A phenylalanine sits on a helix of this target, in a stretch of mostly nonpolar surface with polar side chains at its edges. The protein is a SpoU-type tRNA/rRNA methyltransferase from Candidatus Uhrbacteria, possibly just one domain of it.

Target sequence: MIVIAHNIRSLHNVGAIFRSCDAFGVERLYLTGFTGTPPRLEIAKTALGSEDRVVWEKPTNVFEAIGAVRRDGYTVVALENGVGARAIGSIGGKVALILGNEVDGIESSVLSSCDETVEIPMPGQKRSLNVSVATGIALFVLSQKTP

Starting minibinder: DKKKFKKKIQKLIKVLKEMKEKLGGDDEKSDFFSDLIKKFSKAGKSFSDEPDEEEREEKFMKFFIEFIAEHDDEETSDIAVDLIIAVREVFRDN

Here is the predicted structure of the unmutated complex.
Amino acid sequence: MIVIAHNIRSLHNVGAIFRSCDAFGVERLYLTGFTGTPPRLEIAKTALGSEDRVVWEKPTNVFEAIGAVRRDGYTVVALENGVGARAIGSIGGKVALILGNEVDGIESSVLSSCDETVEIPMPGQKRSLNVSVATGIALFVLSQKTP
Amino acid sequence: DKKKFKKKIQKLIKVLKEMKEKLGGDDEKSDFFSDLIKKFSKAGKSFSDEPDEEEREEKFMKFFIEFIAEHDDEETSDIAVDLIIAVREVFRDN
Repeated sequence: MIVIAHNIRSLHNVGAIFRSCDAFGVERLYLTGFTGTPPRLEIAKTALGSEDRVVWEKPTNVFEAIGAVRRDGYTVVALENGVGARAIGSIGGKVALILGNEVDGIESSVLSSCDETVEIPMPGQKRSLNVSVATGIALFVLSQKTP
Repeated sequence: DKKKFKKKIQKLIKVLKEMKEKLGGDDEKSDFFSDLIKKFSKAGKSFSDEPDEEEREEKFMKFFIEFIAEHDDEETSDIAVDLIIAVREVFRDN
């Protein structure tokens, strides 16, 4: 699994994303757009050393990251609620998961570059999850599908 | 195997109690774990009675996601990731 954290606003969320990447054995974390990078105190506070164990990089732009993972045979999957989204449990294989901004989600130009869009099924009430929590759930579900 | 699943649920409850104890009286986070432990203890019997392993795991995952969704607020979001990781560690055996 690969994760692309695109335009993550909160350094607290970046550190929590590192924690999940470490726990679920994510091969590489791309930090794209204005997402902050280590070293940062606010990242270290929630990453708890995982920022030193997870292989990560900041490419020039998100489309370079998408191109790289696609060349390596990954399916590029957006984690986004909405129209045309499939349930996260319906996909498997070599997945590169794209995460979006806490307020705005993933912009249309990035979504247009993805192979699939998935959502975490939510009971009844229309509510978005914190991006770090959604990442943890998504990686958990995807890890159950991996041989 | 029902016996193996029950053992994993008991191990998870023990881990949740340890996580709660480490909070040292933070009422918001302590209440989060207390509610989770209560709901898992009640629901764990229902999960264990499901004979199909895939459906049993699906029921567990649905319950887990629903609990996180009900409690995804600013006060508890930072421990929700720790909870997800803890559940993975308990259920990674096999």

That phenylalanine is Phe140. The binder meets it and its neighbours through helix 3, helix 4 and the loop between them. Every structure here, and every gain, loss or tie, is computed rather than measured. Each step alters the incumbent, the best design so far, and all substitutions are in the binder.

## Step 1: Positions 69, 84 and 88

We begin with A69L in helix 3, plus I84V and R88P in helix 4, and get a far poorer predicted binder. Originally, Ala69 touches target Met122, Ile84 rests on Phe24, Gly136 and Phe140, and Arg88 lies against Phe24 while hydrogen-bonding to the Ala23 backbone. The variant has no reliable placement. Valine shortens a central side chain and proline cannot make arginine's bond, but neither can be singled out.

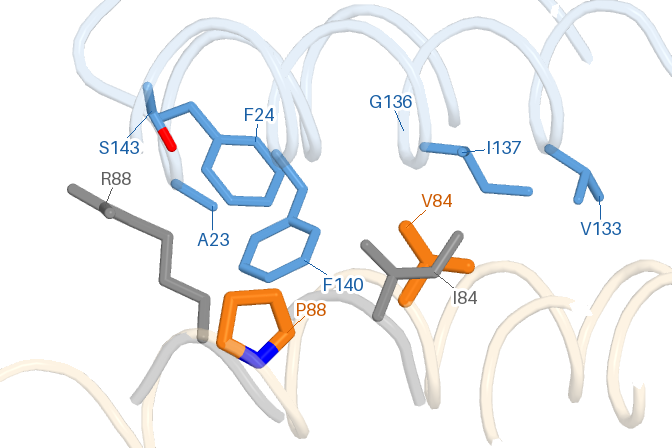
I84V and R88P near target Ala23, Phe24 and Phe140, with old side chains gray, new ones orange and target residues blue. Each close-up shows one of several predicted models, with close polar atoms joined by dashes; some don't hold up in repeat predictions, and the text doesn't count them.

## Step 2: Positions 78, 84 and 87

With D78L, I84Y and V87W, all in helix 4, the modelled interface deteriorates. Position 78 trades a glancing contact with target His12 for packing on Thr46. Tyr84 and Trp87 keep their predecessors' partners, including Phe140, but binder Val81 loses target Val133. Perhaps the large rings hold the helix away.

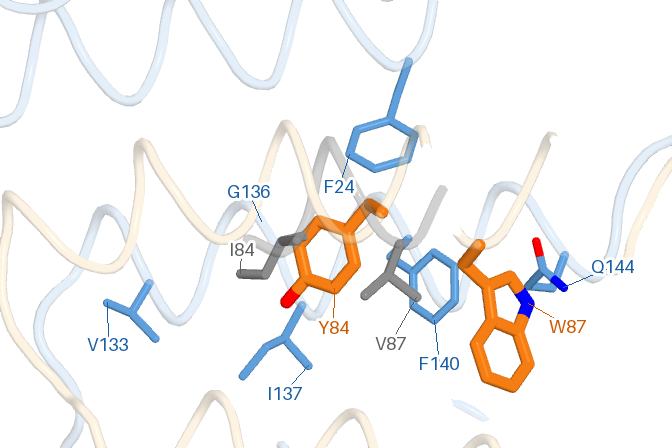
I84Y and V87W beside target Phe24, Gly136 and Phe140.

## Step 3: Positions 72, 80 and 84

Combining D72L in the loop with A80L and I84V in helix 4 makes the design much less likely to bind, by the model. Asp72 normally touches target Leu129 and hydrogen-bonds to the Asn130 backbone, while Ala80 sits against Val133. Again no dependable pose emerges. Leucine may overfill the space at 80, though I84V, shared with step 1, is also suspect.

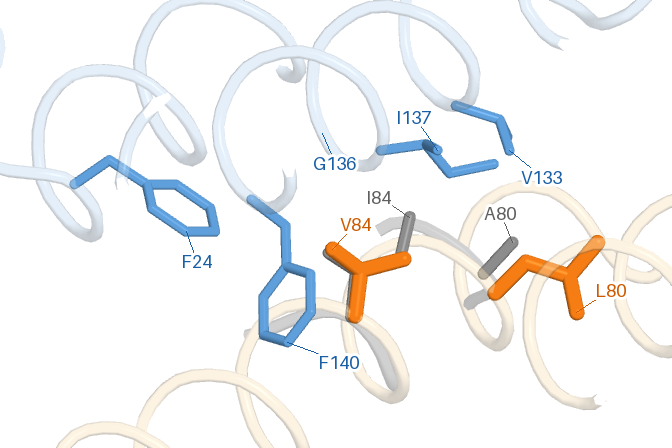
I84V and A80L near target Val133, Gly136 and Phe140.

## Step 4: Positions 54, 61 and 69

E54R, M61N and A69V, all in helix 3, give a better predicted binder, which becomes the incumbent. Arg54 reaches target Pro147, where glutamate had no steady partner. Asn61 keeps methionine's contact with Phe140 and adds a hydrogen bond to Gln144. Val69 extends alanine's packing from Met122 to Leu129, plausibly filling spare nonpolar space. Elsewhere, binder Asp93 pairs with target Lys145 and binder Glu66 leaves Pro123. The credit belongs to the set.

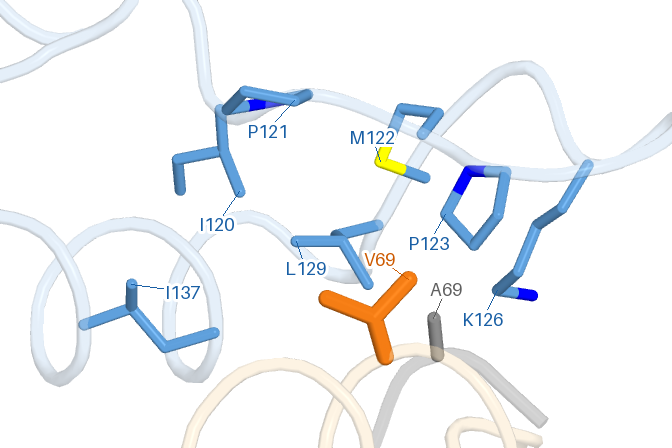
A69V beside target Met122 and Leu129.

## Step 5: Positions 77, 88 and 94

Next come S77N and R88Y in helix 4 and N94S at the tail, and predicted binding is about unchanged. Asn77 adds target Val133 to serine's contact with Asn130. Tyr88 spans Phe24 and Phe140, where the incumbent's arginine packs only on Phe24. Position 94 has no steady partner either way. Extra contacts need not bring a gain.

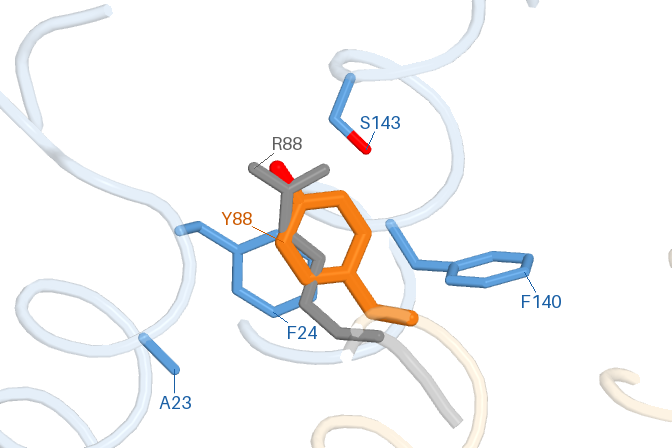
R88Y with target Phe24 and Phe140.

## Step 6: Positions 64, 82 and 88

The modelled interface holds level with F64Y in helix 3 and D82G and R88Y in helix 4. Either ring at 64 touches target Phe140, and Tyr88 again adds that contact. Glycine gives up Asp82's salt bridge to target Arg19. Other polar links shift too, so either this bridge is dispensable or its loss is offset.

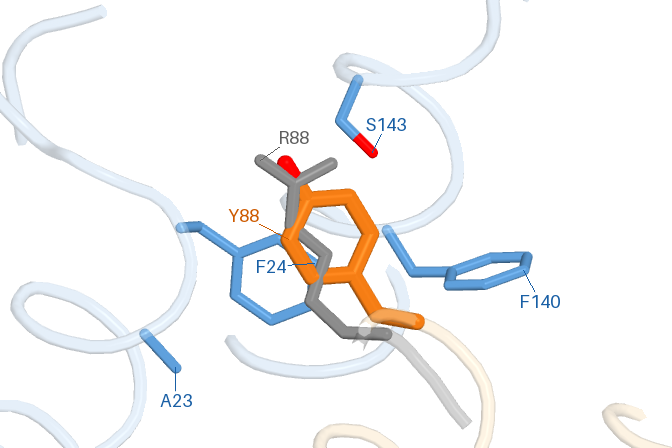
R88Y near target Ala23, Phe24 and Phe140.

## Step 7: Positions 54, 78 and 88

R54Y in helix 3, with D78Q and R88K in helix 4, yields neither a better nor a poorer predicted binder. Tyr54 stays on target Pro147. Gln78 loses aspartate's hydrogen bond to His12 and only grazes Thr46. Lys88 lies along both Phe24 and Phe140 and bonds to the Ala23 backbone, so a long aliphatic chain can also cover these rings.

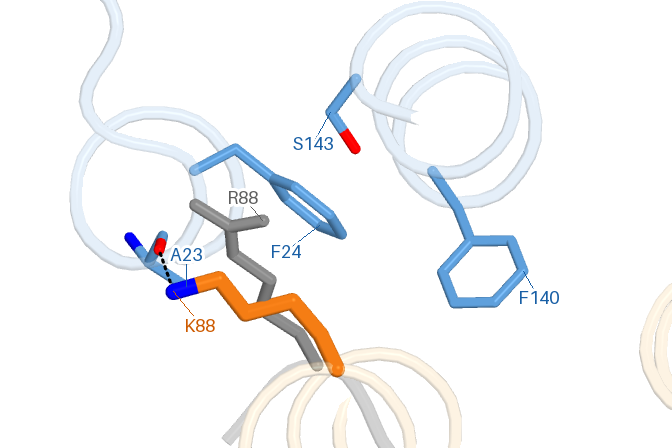
R88K beside target Ala23, Phe24 and Phe140.

## Step 8: Positions 54, 84 and 88

With R54K in helix 3 and I84L and R88Y in helix 4, the design is about as likely to bind, by the model. Lys54 lets go of target Pro147. Leu84 keeps Gly136 but exchanges Phe24 for Ile137 and Phe140, while Tyr88 covers Phe24, Phe140 and Ser143. Binder Val81 and Ile85 lose Val133 and Arg19 respectively, which may cancel any benefit.

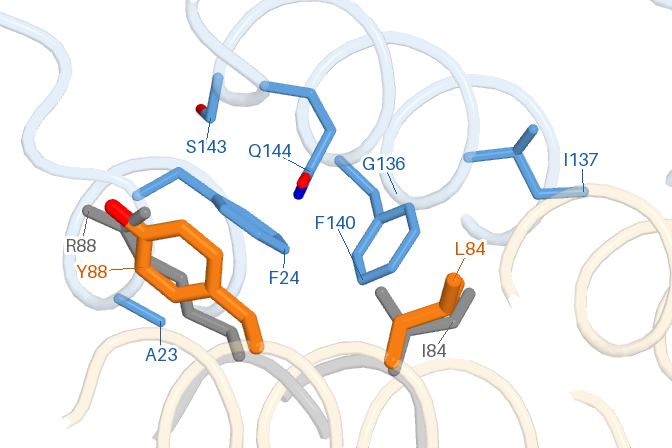
I84L and R88Y among target Phe24, Ile137, Phe140 and Ser143.

## Step 9: Positions 77, 84 and 88

Now S77N, I84L and R88Y come together in helix 4, and the modelled interface improves. All are carried forward. Asn77 again adds target Val133, Leu84 shifts toward Ile137 and Phe140, and Tyr88 reaches beyond Phe24 to Phe140 and Ser143. Binder Ile85 gains Phe24, although helix 3 loses some contacts, including Asn61's bond to Gln144. Each substitution has already appeared in a tie, so the combination seems to matter, perhaps by seating helix 4 along its length.

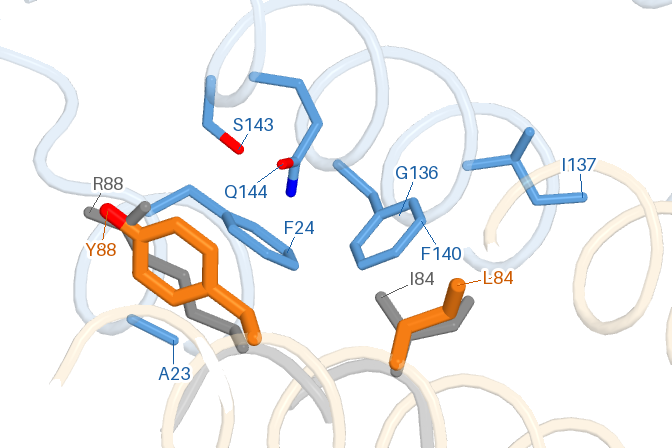
I84L and R88Y against target Phe24, Gly136, Ile137 and Phe140.

## Step 10: Positions 72, 84 and 85

D72N in the loop, with L84I and I85P in helix 4, leaves predicted binding much the same. Asp72 by now has a salt bridge to target Lys126; asparagine bonds to the Ser128 backbone instead and keeps Leu129. Ile84 swaps Ile137 for Phe24. Pro85 loses Arg19 but retains Ala23 and Phe24, a surprising tolerance for a residue that usually disturbs helices.

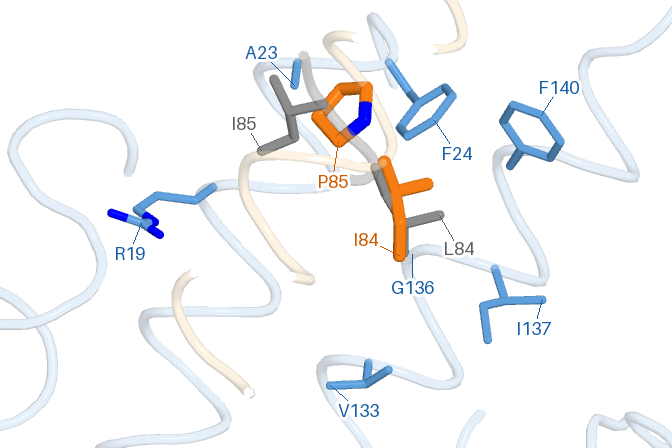
L84I and I85P near target Arg19, Ala23, Phe24 and Phe140.

## Step 11: Positions 11, 72 and 81

The model finds binding no more or less likely after K11L in helix 1, D72A in the loop and V81I in helix 4. Position 11 stays out of steady contact. Ala72 gives up the salt bridge and packing, but hydrogen-bonds to target Lys126 through its backbone. Ile81 settles onto Ser132 and Val133, which valine only brushed.

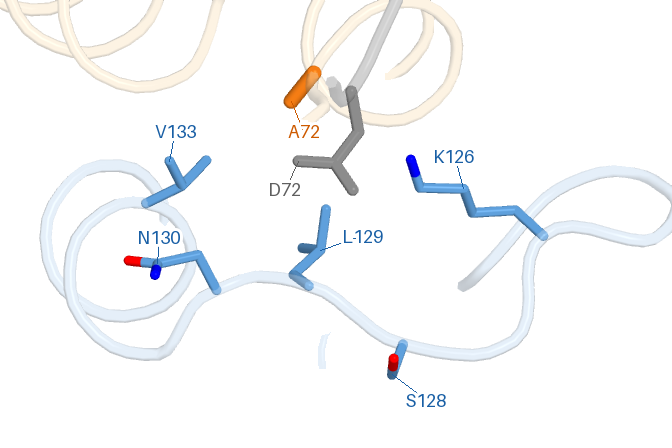
D72A near target Lys126 and Leu129.

## Step 12: Positions 72, 92 and 94

D72A returns, with R92K in helix 4 and N94S at the tail, and this better predicted binder takes over as incumbent. Position 72 leaves target Lys126 and Leu129 to pack on Val133. Binder Ile68 gains Ile137 and Val81 gains Ser132, while Ile85 loses Phe24. Positions 92 and 94 have no steady contacts before or after. A small, uncharged residue may let the loop settle closer, but D72A also featured in the preceding tie, so the contacts explain this only partly.

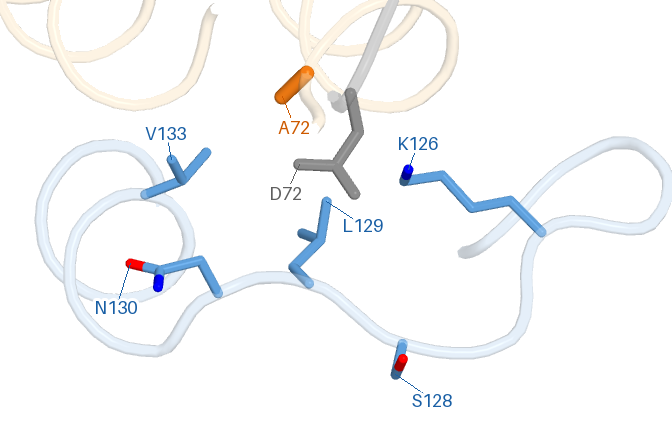
D72A with target Lys126, Leu129 and Val133.

## Step 13: Positions 4, 47 and 87

K4R in helix 1, F47I in helix 2 and V87T in helix 4 make little difference to the modelled interface. Neither 4 nor 47 engages the target. Threonine, shaped like valine, keeps the contact with Phe140, although binder Asn61 loses it.

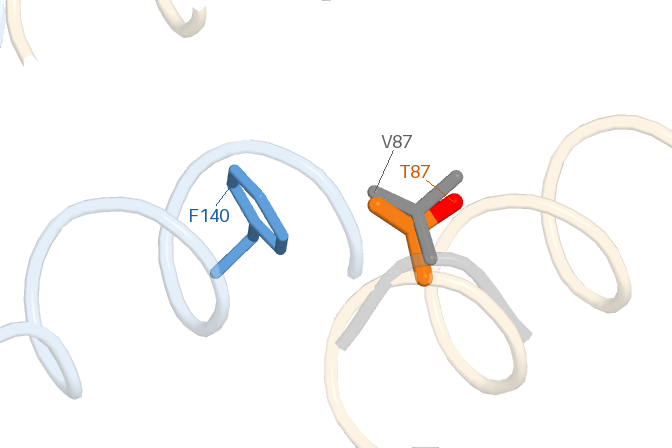
V87T beside target Phe140.

## Step 14: Positions 65, 78 and 81

With I65V in helix 3 and D78L and V81I in helix 4, we have a comparable predicted binder. Position 65 stays on target Ile137, and 81 on Ser132 and Val133, so both seem to tolerate a methyl group's difference. Leu78 trades the His12 hydrogen bond for packing on Thr46. Its acceptance here points suspicion in step 2 toward the large rings.

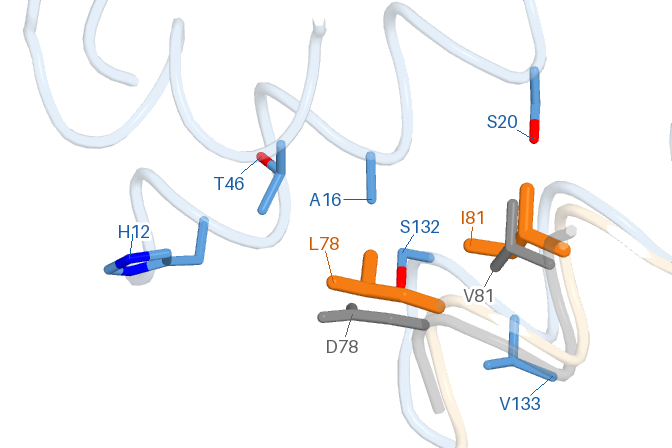
V81I and D78L near target His12, Thr46, Ser132 and Val133.

## Step 15: Positions 77, 88 and 89

Trimming helix 4 with N77G, Y88A and E89D makes binding less likely, by the model. Gly77 loses target Asn130 and only skims Val133. Ala88 still touches Phe24 and Phe140 but misses Ser143, and Asp89 drops glutamate's faint contact with Ala23. Binder Ala80 and Val81 also lose Val133 and Ser132 respectively, suggesting that the whole helix loosens.

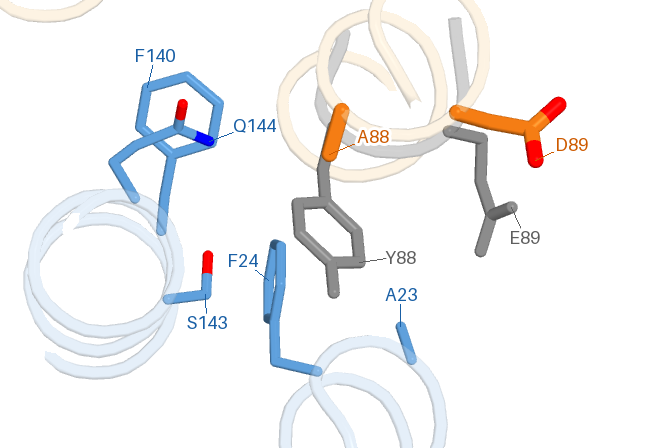
Y88A and E89D near target Ala23, Phe24, Phe140 and Ser143.

## What the predictions favor

The overall best comes from step 12 and carries E54R, M61N, A69V, D72A, S77N, I84L, R88Y, R92K and N94S. It is a far better predicted binder than the start, with a confidently modelled interface.

Final sequence: DKKKFKKKIQKLIKVLKEMKEKLGGDDEKSDFFSDLIKKFSKAGKSFSDEPDEREREEKFNKFFIEFIVEHADEETNDIAVDLLIAVYEVFKDS

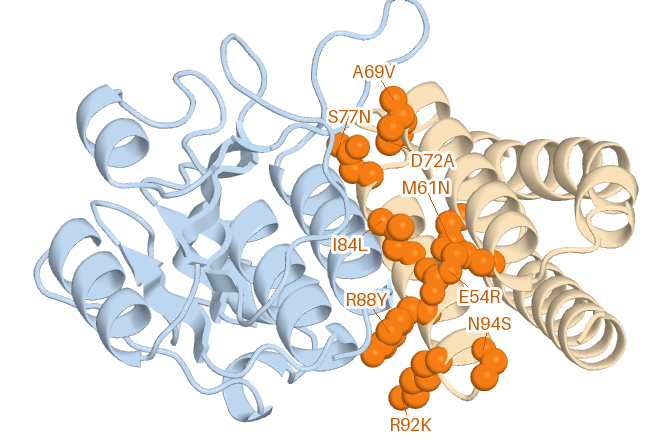
The final complex, with the target pale blue, the binder pale orange and side chains that differ from the start as orange spheres.

The predictions favor a snug, largely nonpolar face. Around target Phe24, Ile137 and Phe140, that means leucine or isoleucine at binder position 84, a compact branched residue at 87 and a long or aromatic one at 88. Near target Asn130 and Val133, they favor Ala72, Asn77, Ala80 and valine or isoleucine at 81. Helix 3 supplies aliphatic side chains at 65 and 68 for Ile137, and Val69 for Met122. The polar links from binder Asp78 to His12 and Asp82 to Arg19 appear replaceable.

The warnings all come from grouped substitutions. The predictions argue against valine at 84, large rings at 84 and 87 together, and stripping back 77 and 88 together, and they urge caution with proline at 88 and leucine at 69, 72 or 80.